Side-chain changes in a minibinder against a bacterial DNA repair methyltransferase

The starting design is a 73-residue minibinder that lays two helices, and the loop after each, against its target, a bacterial methylated-DNA--protein-cysteine methyltransferase.

Target sequence: MIEWTEICLTDDLTVRLVTSKLGLRAINFRLSEPVEGERNDSNPIARETARQLAAYFDGRLRSFDLALDLQGTAFQTRVWRELERIPYGKTRSYLQIAEAIASPKAVRAVGAANGANPIPIVIPCHRVIGSTGRLVGYGGGLPLKKRLLTLEGALALDLRW

Starting design: SEQQEREDARQEEPYRELFATLDEMGEWVPEDVEAMLETPRYMLANPDYYNLSPRVIEEIEDFVARLERIRAQ

Co-folded model of the target and the binder:
Amino acid sequence: MIEWTEICLTDDLTVRLVTSKLGLRAINFRLSEPVEGERNDSNPIARETARQLAAYFDGRLRSFDLALDLQGTAFQTRVWRELERIPYGKTRSYLQIAEAIASPKAVRAVGAANGANPIPIVIPCHRVIGSTGRLVGYGGGLPLKKRLLTLEGALALDLRW
Amino acid sequence: SEQQEREDARQEEPYRELFATLDEMGEWVPEDVEAMLETPRYMLANPDYYNLSPRVIEEIEDFVARLERIRAQ
């Protein structure tokens, strides 16, 4: 059973949380598009997700502990699982991810999988940057990505936009 | 609403920027093109899961067509 709710993370950021019996399935930034399943604001997975997200934005949580219902190709799943290994406050290049999954010639495909991450913030696609420091990715746009990196203390250099 | 329309437009920019940035990474190699087709094809097969608007679907379709032309060369 697919259920969803919407939560305000900050004054100017509302997201949709989509859940299944297996776990958190998606975080959506676009709220006007169709959504799978039925609204349930009391879903326990969504409530726990909201609690952890609130703690993360308050600077009180450095890693998420949530069951995930990821759907994707085998390649996408390898990328997303590698993203989860990037520590809070650290970054990786697309090439570093490609090397870590033993596909060093597939850098663009890593970038595409990173940008198609269905569970942004929790799966930290924002922690992957270009080799020159260029910020690329999905997750509500580059302003949000910079905000997340700044929150985590990962901006050691002036990052390029 | 007007605020919702502005949020939707902002969210569509990441996909366009993503694809443009990927093009700028250098020469296309065979492994890149084949592996690159997986993600957009999977997104097009699962548009509700990825919360895709019709405009974004069209942009992804155009990108897939471009990749297929590169592969055919």

The binder's first helix runs from target Ser32 and Arg30 past Gly141 and Gly115 to Arg108, around which the following loop gathers. The second helix lies along target Ala112, Ala116, Gln76 and Gln71 to Thr73, and the loop beyond it reaches target Arg25, Asn28 and Pro118. All structures and binding outcomes here come from computational prediction, and none has been measured. Each variant is made from, and compared with, the best design so far, and mutations are always in the binder.

1. Pro14→His + Thr39→Asn alters both helices. Pro14 rests on target Gly141, while Thr39 hydrogen-bonds to target Gln76 and touches Ala112. Engineered into the starting design, the pair is predicted to loosen binding greatly. The variant cannot be placed reliably on the target, so there are no contacts to interpret, and this result alone cannot assign blame to either mutation. The starting design stays.

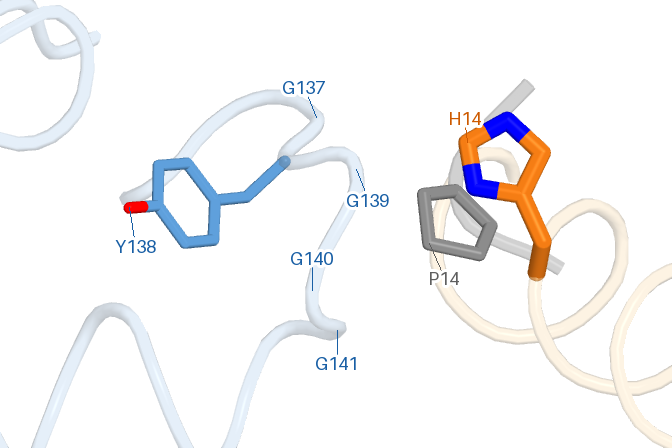
Pro14→His near target Gly137 to Gly141, with the old side chain gray, the new one orange and the target's residues blue. Throughout, dashed lines are the polar contacts of just the one model drawn; the description keeps to bonds found in a majority of the models.

2. Trp28→Met replaces a loop residue that leans on target Arg108. This form of the binder is expected to grip the target about as tightly as before. Methionine leans on the same arginine, suggesting that the contact does not require an aromatic ring. A tie leaves the best design so far in place, so the mutation is not kept.

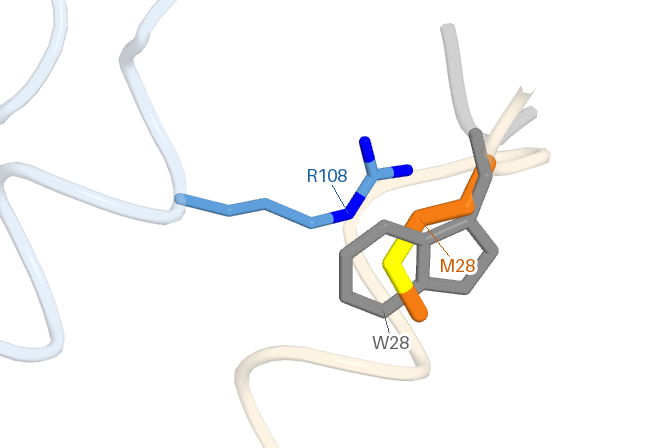
Trp28→Met beside target Arg108.

3. Val29→Glu puts a negative charge at a loop position that only grazes target Lys105. The variant should bind about as well as the starting design. Glutamate forms no lasting contact with the target, a reminder that a nearby opposite charge does not guarantee a salt bridge.

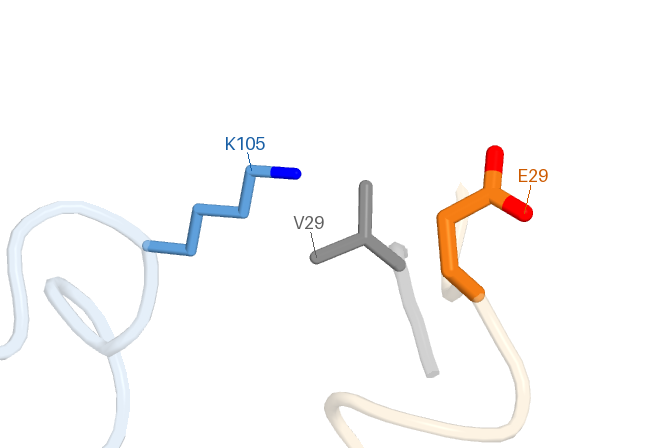
Val29→Glu with target Lys105.

4. Tyr49→Val shrinks a loop residue that lies against target Arg25, Gln71 and Pro118 and hydrogen-bonds to the backbones of Arg25 and Gln71. The variant is predicted to be a worse binder and is dropped. Valine merely brushes target Asn28. It probably gives up the tyrosine's packing and hydrogen bonds with too little in return, even though binder Tyr50 gains a bond to the backbone of target Ala116.

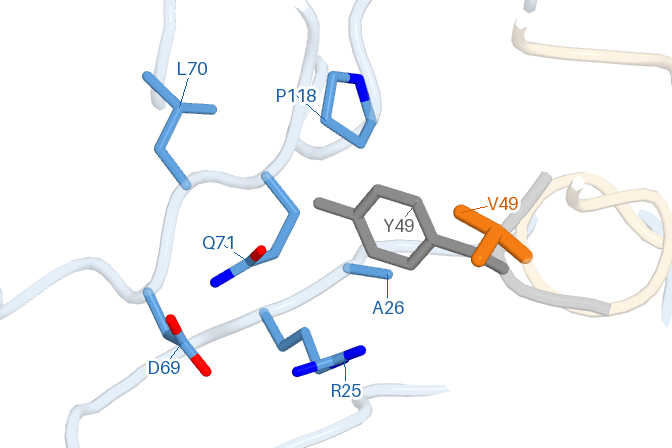
Tyr49→Val among target Arg25, Gln71 and Pro118.

5. Leu22→Phe enlarges a first-helix residue that covers target Arg108, Gly111 and Ala112 and bonds to that arginine through its own backbone. Carrying it, the binder is essentially unchanged in predicted binding. Phenylalanine keeps these contacts, but others lapse, including that of binder Leu18 with target Gly115. The extra bulk seems to buy nothing, and leucine stays.

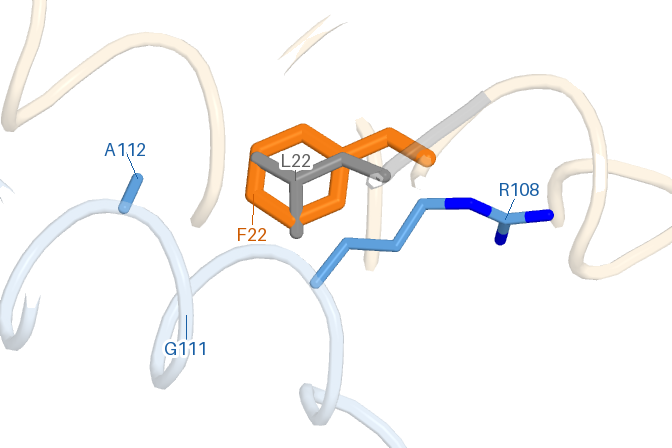
Leu22→Phe with target Arg108, Gly111 and Ala112.

6. Gly26→Trp adds a large side chain where the loop's backbone hydrogen-bonds to target Arg108. Built into the starting design, the mutation roughly preserves computed binding. Tryptophan lies against the arginine in place of that bond, and the binder shifts, bringing its Tyr15 and Phe19 onto target Ala116 and Ala112 while losing contacts elsewhere. Gains and losses may cancel, and glycine stays.

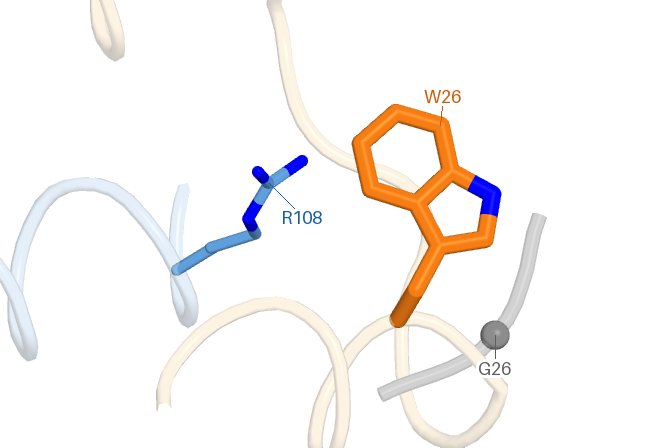
Gly26→Trp beside target Arg108.

7. Ser53→Tyr changes a loop residue in faint contact with target Arg30. This form is modelled to hold the target about as tightly as the starting design and is not kept. Tyrosine hydrogen-bonds to the arginine, but packing is lost elsewhere, as between binder Asn51 and target Asn28, which may offset the new bond.

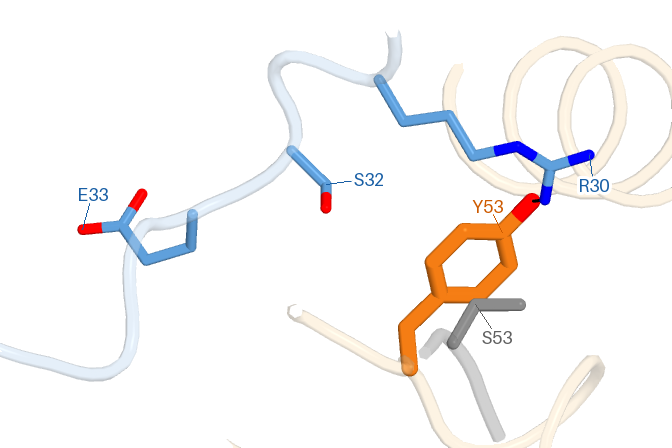
Ser53→Tyr near target Arg30, Ser32 and Glu33.

8. Asn51→Gly strips the side chain from a loop residue that touches target Asn28 and Arg30 and bonds to the latter through its backbone. The variant should bind about as well as the starting design. Glycine gives up those contacts and only skims target Glu33 and Pro34, so the asparagine appears to contribute little. The starting design again stays.

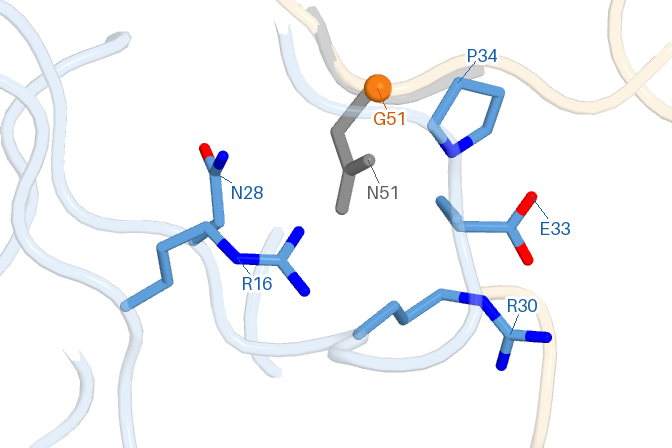
Asn51→Gly with target Asn28, Arg30, Glu33 and Pro34.

9. Pro14→His, this time alone, replaces the proline resting on target Gly141. The variant is predicted to be a far better binder and becomes the best design so far. Histidine fits against target Gly115, Tyr138 and Gly139 and hydrogen-bonds to their backbones, while binder Glu7 and Arg10 gain contacts nearby. Glycine-rich surfaces leave backbone accessible, which probably suits a polar ring, and removing proline may also steady the helix. Thr39→Asn now looks like the damaging part of variant 1.

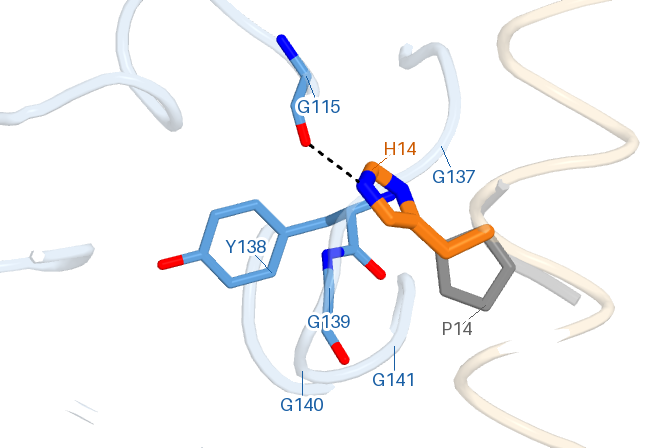
Pro14→His with target Gly115 and Gly137 to Gly141.

10. Leu18→Phe changes a residue one helical turn from His14 that sits on target Ala112 and Gly115. With this mutation, the binder is impaired in predicted binding, and leucine stays. The ring contacts target Gly111 and Ala112, while binder Leu22 loses target Gly111 and binder Glu17 loses target Gly137. The larger side chain probably crowds a closely fitted stretch.

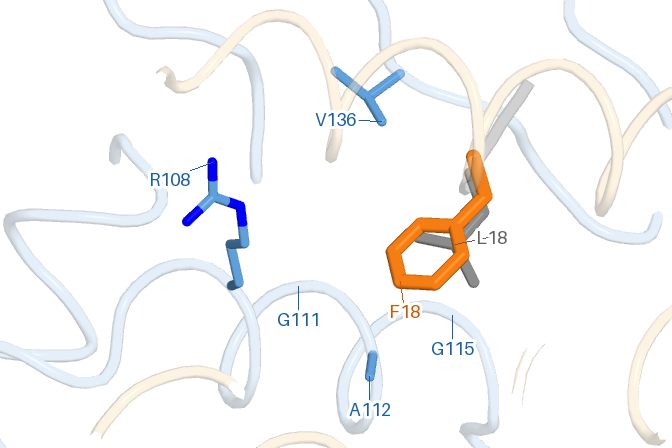
Leu18→Phe near target Gly111, Ala112 and Gly115.

11. Ser53→Thr adds a methyl group to a residue that now rests against target Arg30. Introduced into the best design so far, the mutation is expected to leave binding much as it was. Threonine makes the same contact and nothing else changes, so the methyl seems to find no use. Serine stays.

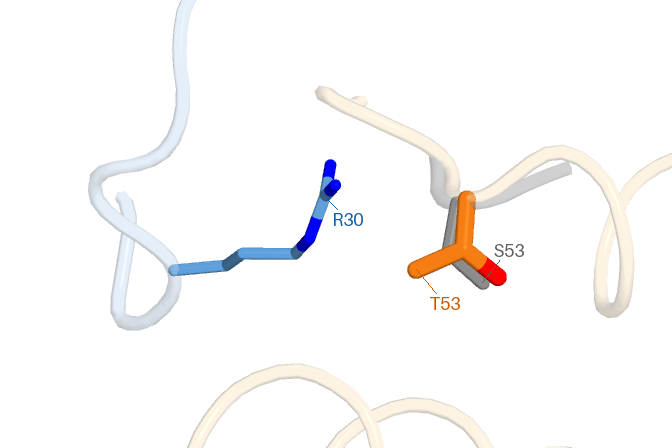
Ser53→Thr beside target Arg30.

12. Met43→Glu places a charge where the second helix presses on target Ala116. This form is predicted to grip the target far less tightly and is dropped. No dependable bound arrangement emerges, so new contacts cannot explain the result. A plausible cause is the cost of taking a carboxylate out of water and setting it against alanine, whose side chain offers no polar partner.

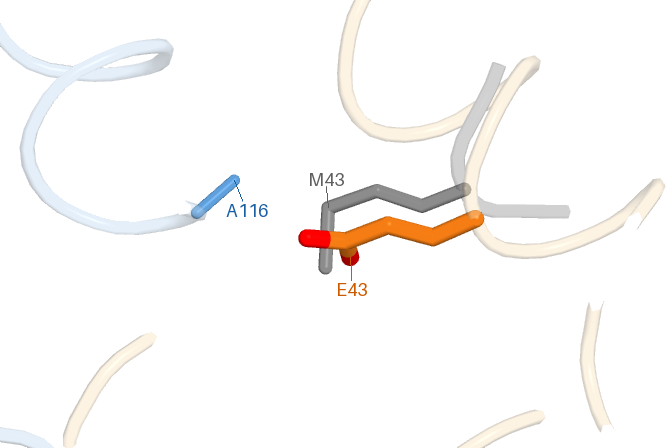
Met43→Glu, laid onto the earlier design's pose, beside target Ala116.

13. Tyr49→Arg replaces the tyrosine that lies on target Arg25, Gln71 and Pro118 and bonds to the backbone there. The variant should bind less tightly than the best design so far, and it is not kept. Arginine still touches target Gln71 but loses the hydrogen bonds and brings its positive charge close to target Arg25. Repulsion probably compounds the lost contacts, and binder Tyr42 also gives up part of its hold.

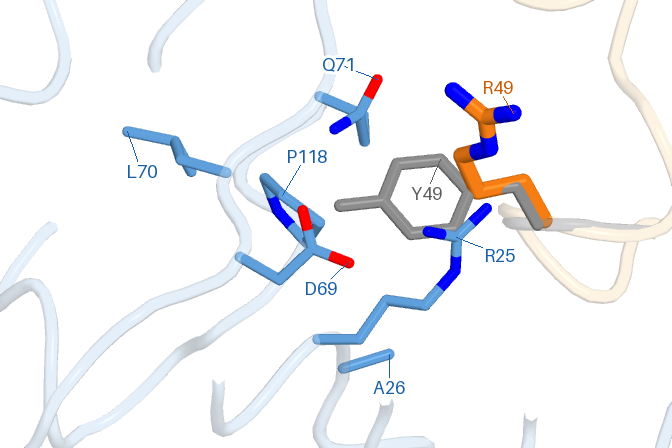
Tyr49→Arg among target Arg25, Gln71 and Pro118.

14. Tyr42→His alters a second-helix residue that covers target Gln71, Gly72 and Thr73 and bonds to the Gly72 backbone. The variant is computed to be a better binder and is carried forward. Histidine stays on target Gly72 and Thr73 and hydrogen-bonds to Gln76 and the Gln71 backbone. Binder Tyr50 also bonds to target Gln76, and binder Glu24 pairs with target Arg134. The smaller ring, able to donate and accept hydrogen bonds, may fit this polar patch better.

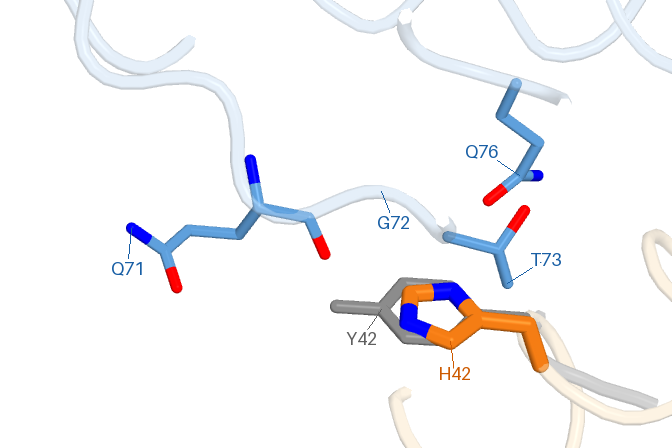
Tyr42→His with target Gln71, Gly72, Thr73 and Gln76.

15. Ala35→Leu lengthens a second-helix residue that scarcely reaches target Ala109. Carrying it, the binder is about unchanged in modelled binding, so the mutation is not adopted here. Leucine settles against target Phe75 and Ala109, a reasonable hydrophobic match that is evidently insufficient by itself.

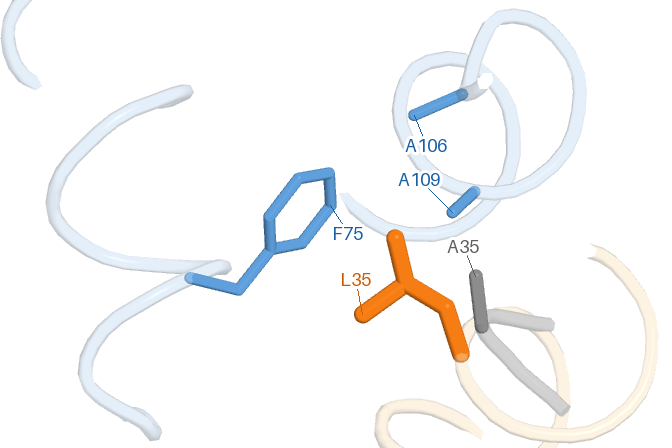
Ala35→Leu near target Phe75, Ala106 and Ala109.

16. Ala35→Leu + Pro40→Tyr combines that change beside target Ala109 with replacement of a second-helix proline that has no persistent target contact. Engineered into the best design so far, the pair is predicted to tighten binding, and both mutations are kept. Leu35 again meets target Phe75 and Ala109, and Tyr40 reaches target Ala112. Since leucine alone makes little difference, the gain seems to need Pro40→Tyr, perhaps through added packing or a more regular helix. Whether it also needs the leucine is untested.

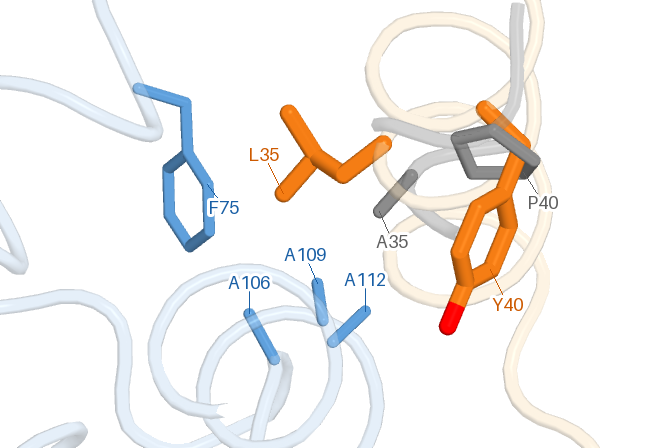
Ala35→Leu + Pro40→Tyr with target Phe75, Ala106, Ala109 and Ala112.

17. Tyr49→Glu puts an acid in place of the ring that still lies on target Arg25, Gln71 and Pro118 and bonds to the Gln71 backbone. This form is expected to grip the target about as tightly as the best design so far. Glutamate makes a salt bridge with target Arg25, and binder Asn51 gains hydrogen bonds to target Arg30 and Ser32. The charge pair probably repays the loss of the ring as valine and arginine do not, although those variants come from earlier designs. Tyrosine stays.

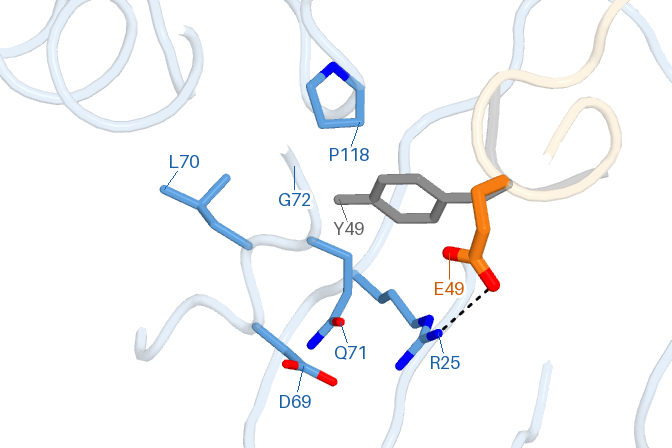
Tyr49→Glu among target Arg25, Gln71 and Pro118.

18. Gly26→Trp + Leu35→Val changes the glycine whose backbone bonds to target Arg108 and the leucine on target Phe75 and Ala109. The variant should bind less tightly than the best design so far and is dropped. Trp26 keeps the backbone bond and touches target Val107, while Val35 retains the leucine's partners, so the contacts do not explain the decline. Gly26→Trp is neutral in the starting design, but neither mutation is tested alone in this one.

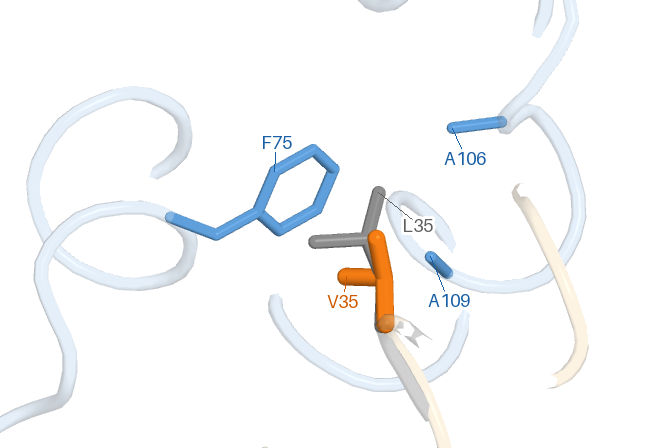
Leu35→Val near target Phe75, Ala106 and Ala109.

The best design overall is variant 16, which carries Pro14→His + Ala35→Leu + Pro40→Tyr + Tyr42→His. It is predicted to bind far better than the starting design, and its interface is modelled with confidence.

Final design: SEQQEREDARQEEHYRELFATLDEMGEWVPEDVELMLETYRHMLANPDYYNLSPRVIEEIEDFVARLERIRAQ

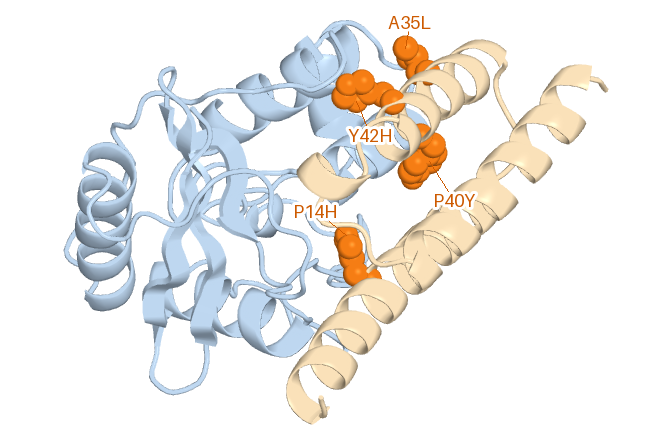
The whole final complex, with the target pale blue, the binder pale orange and the side chains that differ from the start as orange spheres.

The predictions favor polar rings where this target exposes its backbone. The clearest case is histidine at binder position 14, against target Gly115, Tyr138 and Gly139, followed by histidine at position 42, against target Gln71 to Thr73. Along the target's Phe75, Ala109, Ala112 and Ala116, they favor uncharged packing from the binder: leucine at 35 together with tyrosine at 40, methionine at 43, leucine at 18 and probably threonine at 39. Binder position 49 does best with either a tyrosine that packs and hydrogen-bonds or a glutamate that pairs with target Arg25.

Target Arg108 is held partly by the binder's backbone, which may explain why the single changes at binder positions 22, 26 and 28 are tolerated. Those tried at 29, 51 and 53 also matter little. The predictions argue against proline at 14, phenylalanine at 18, glutamate at 43, valine or arginine at 49, tryptophan at 26 combined with valine at 35 and, by inference, asparagine at 39.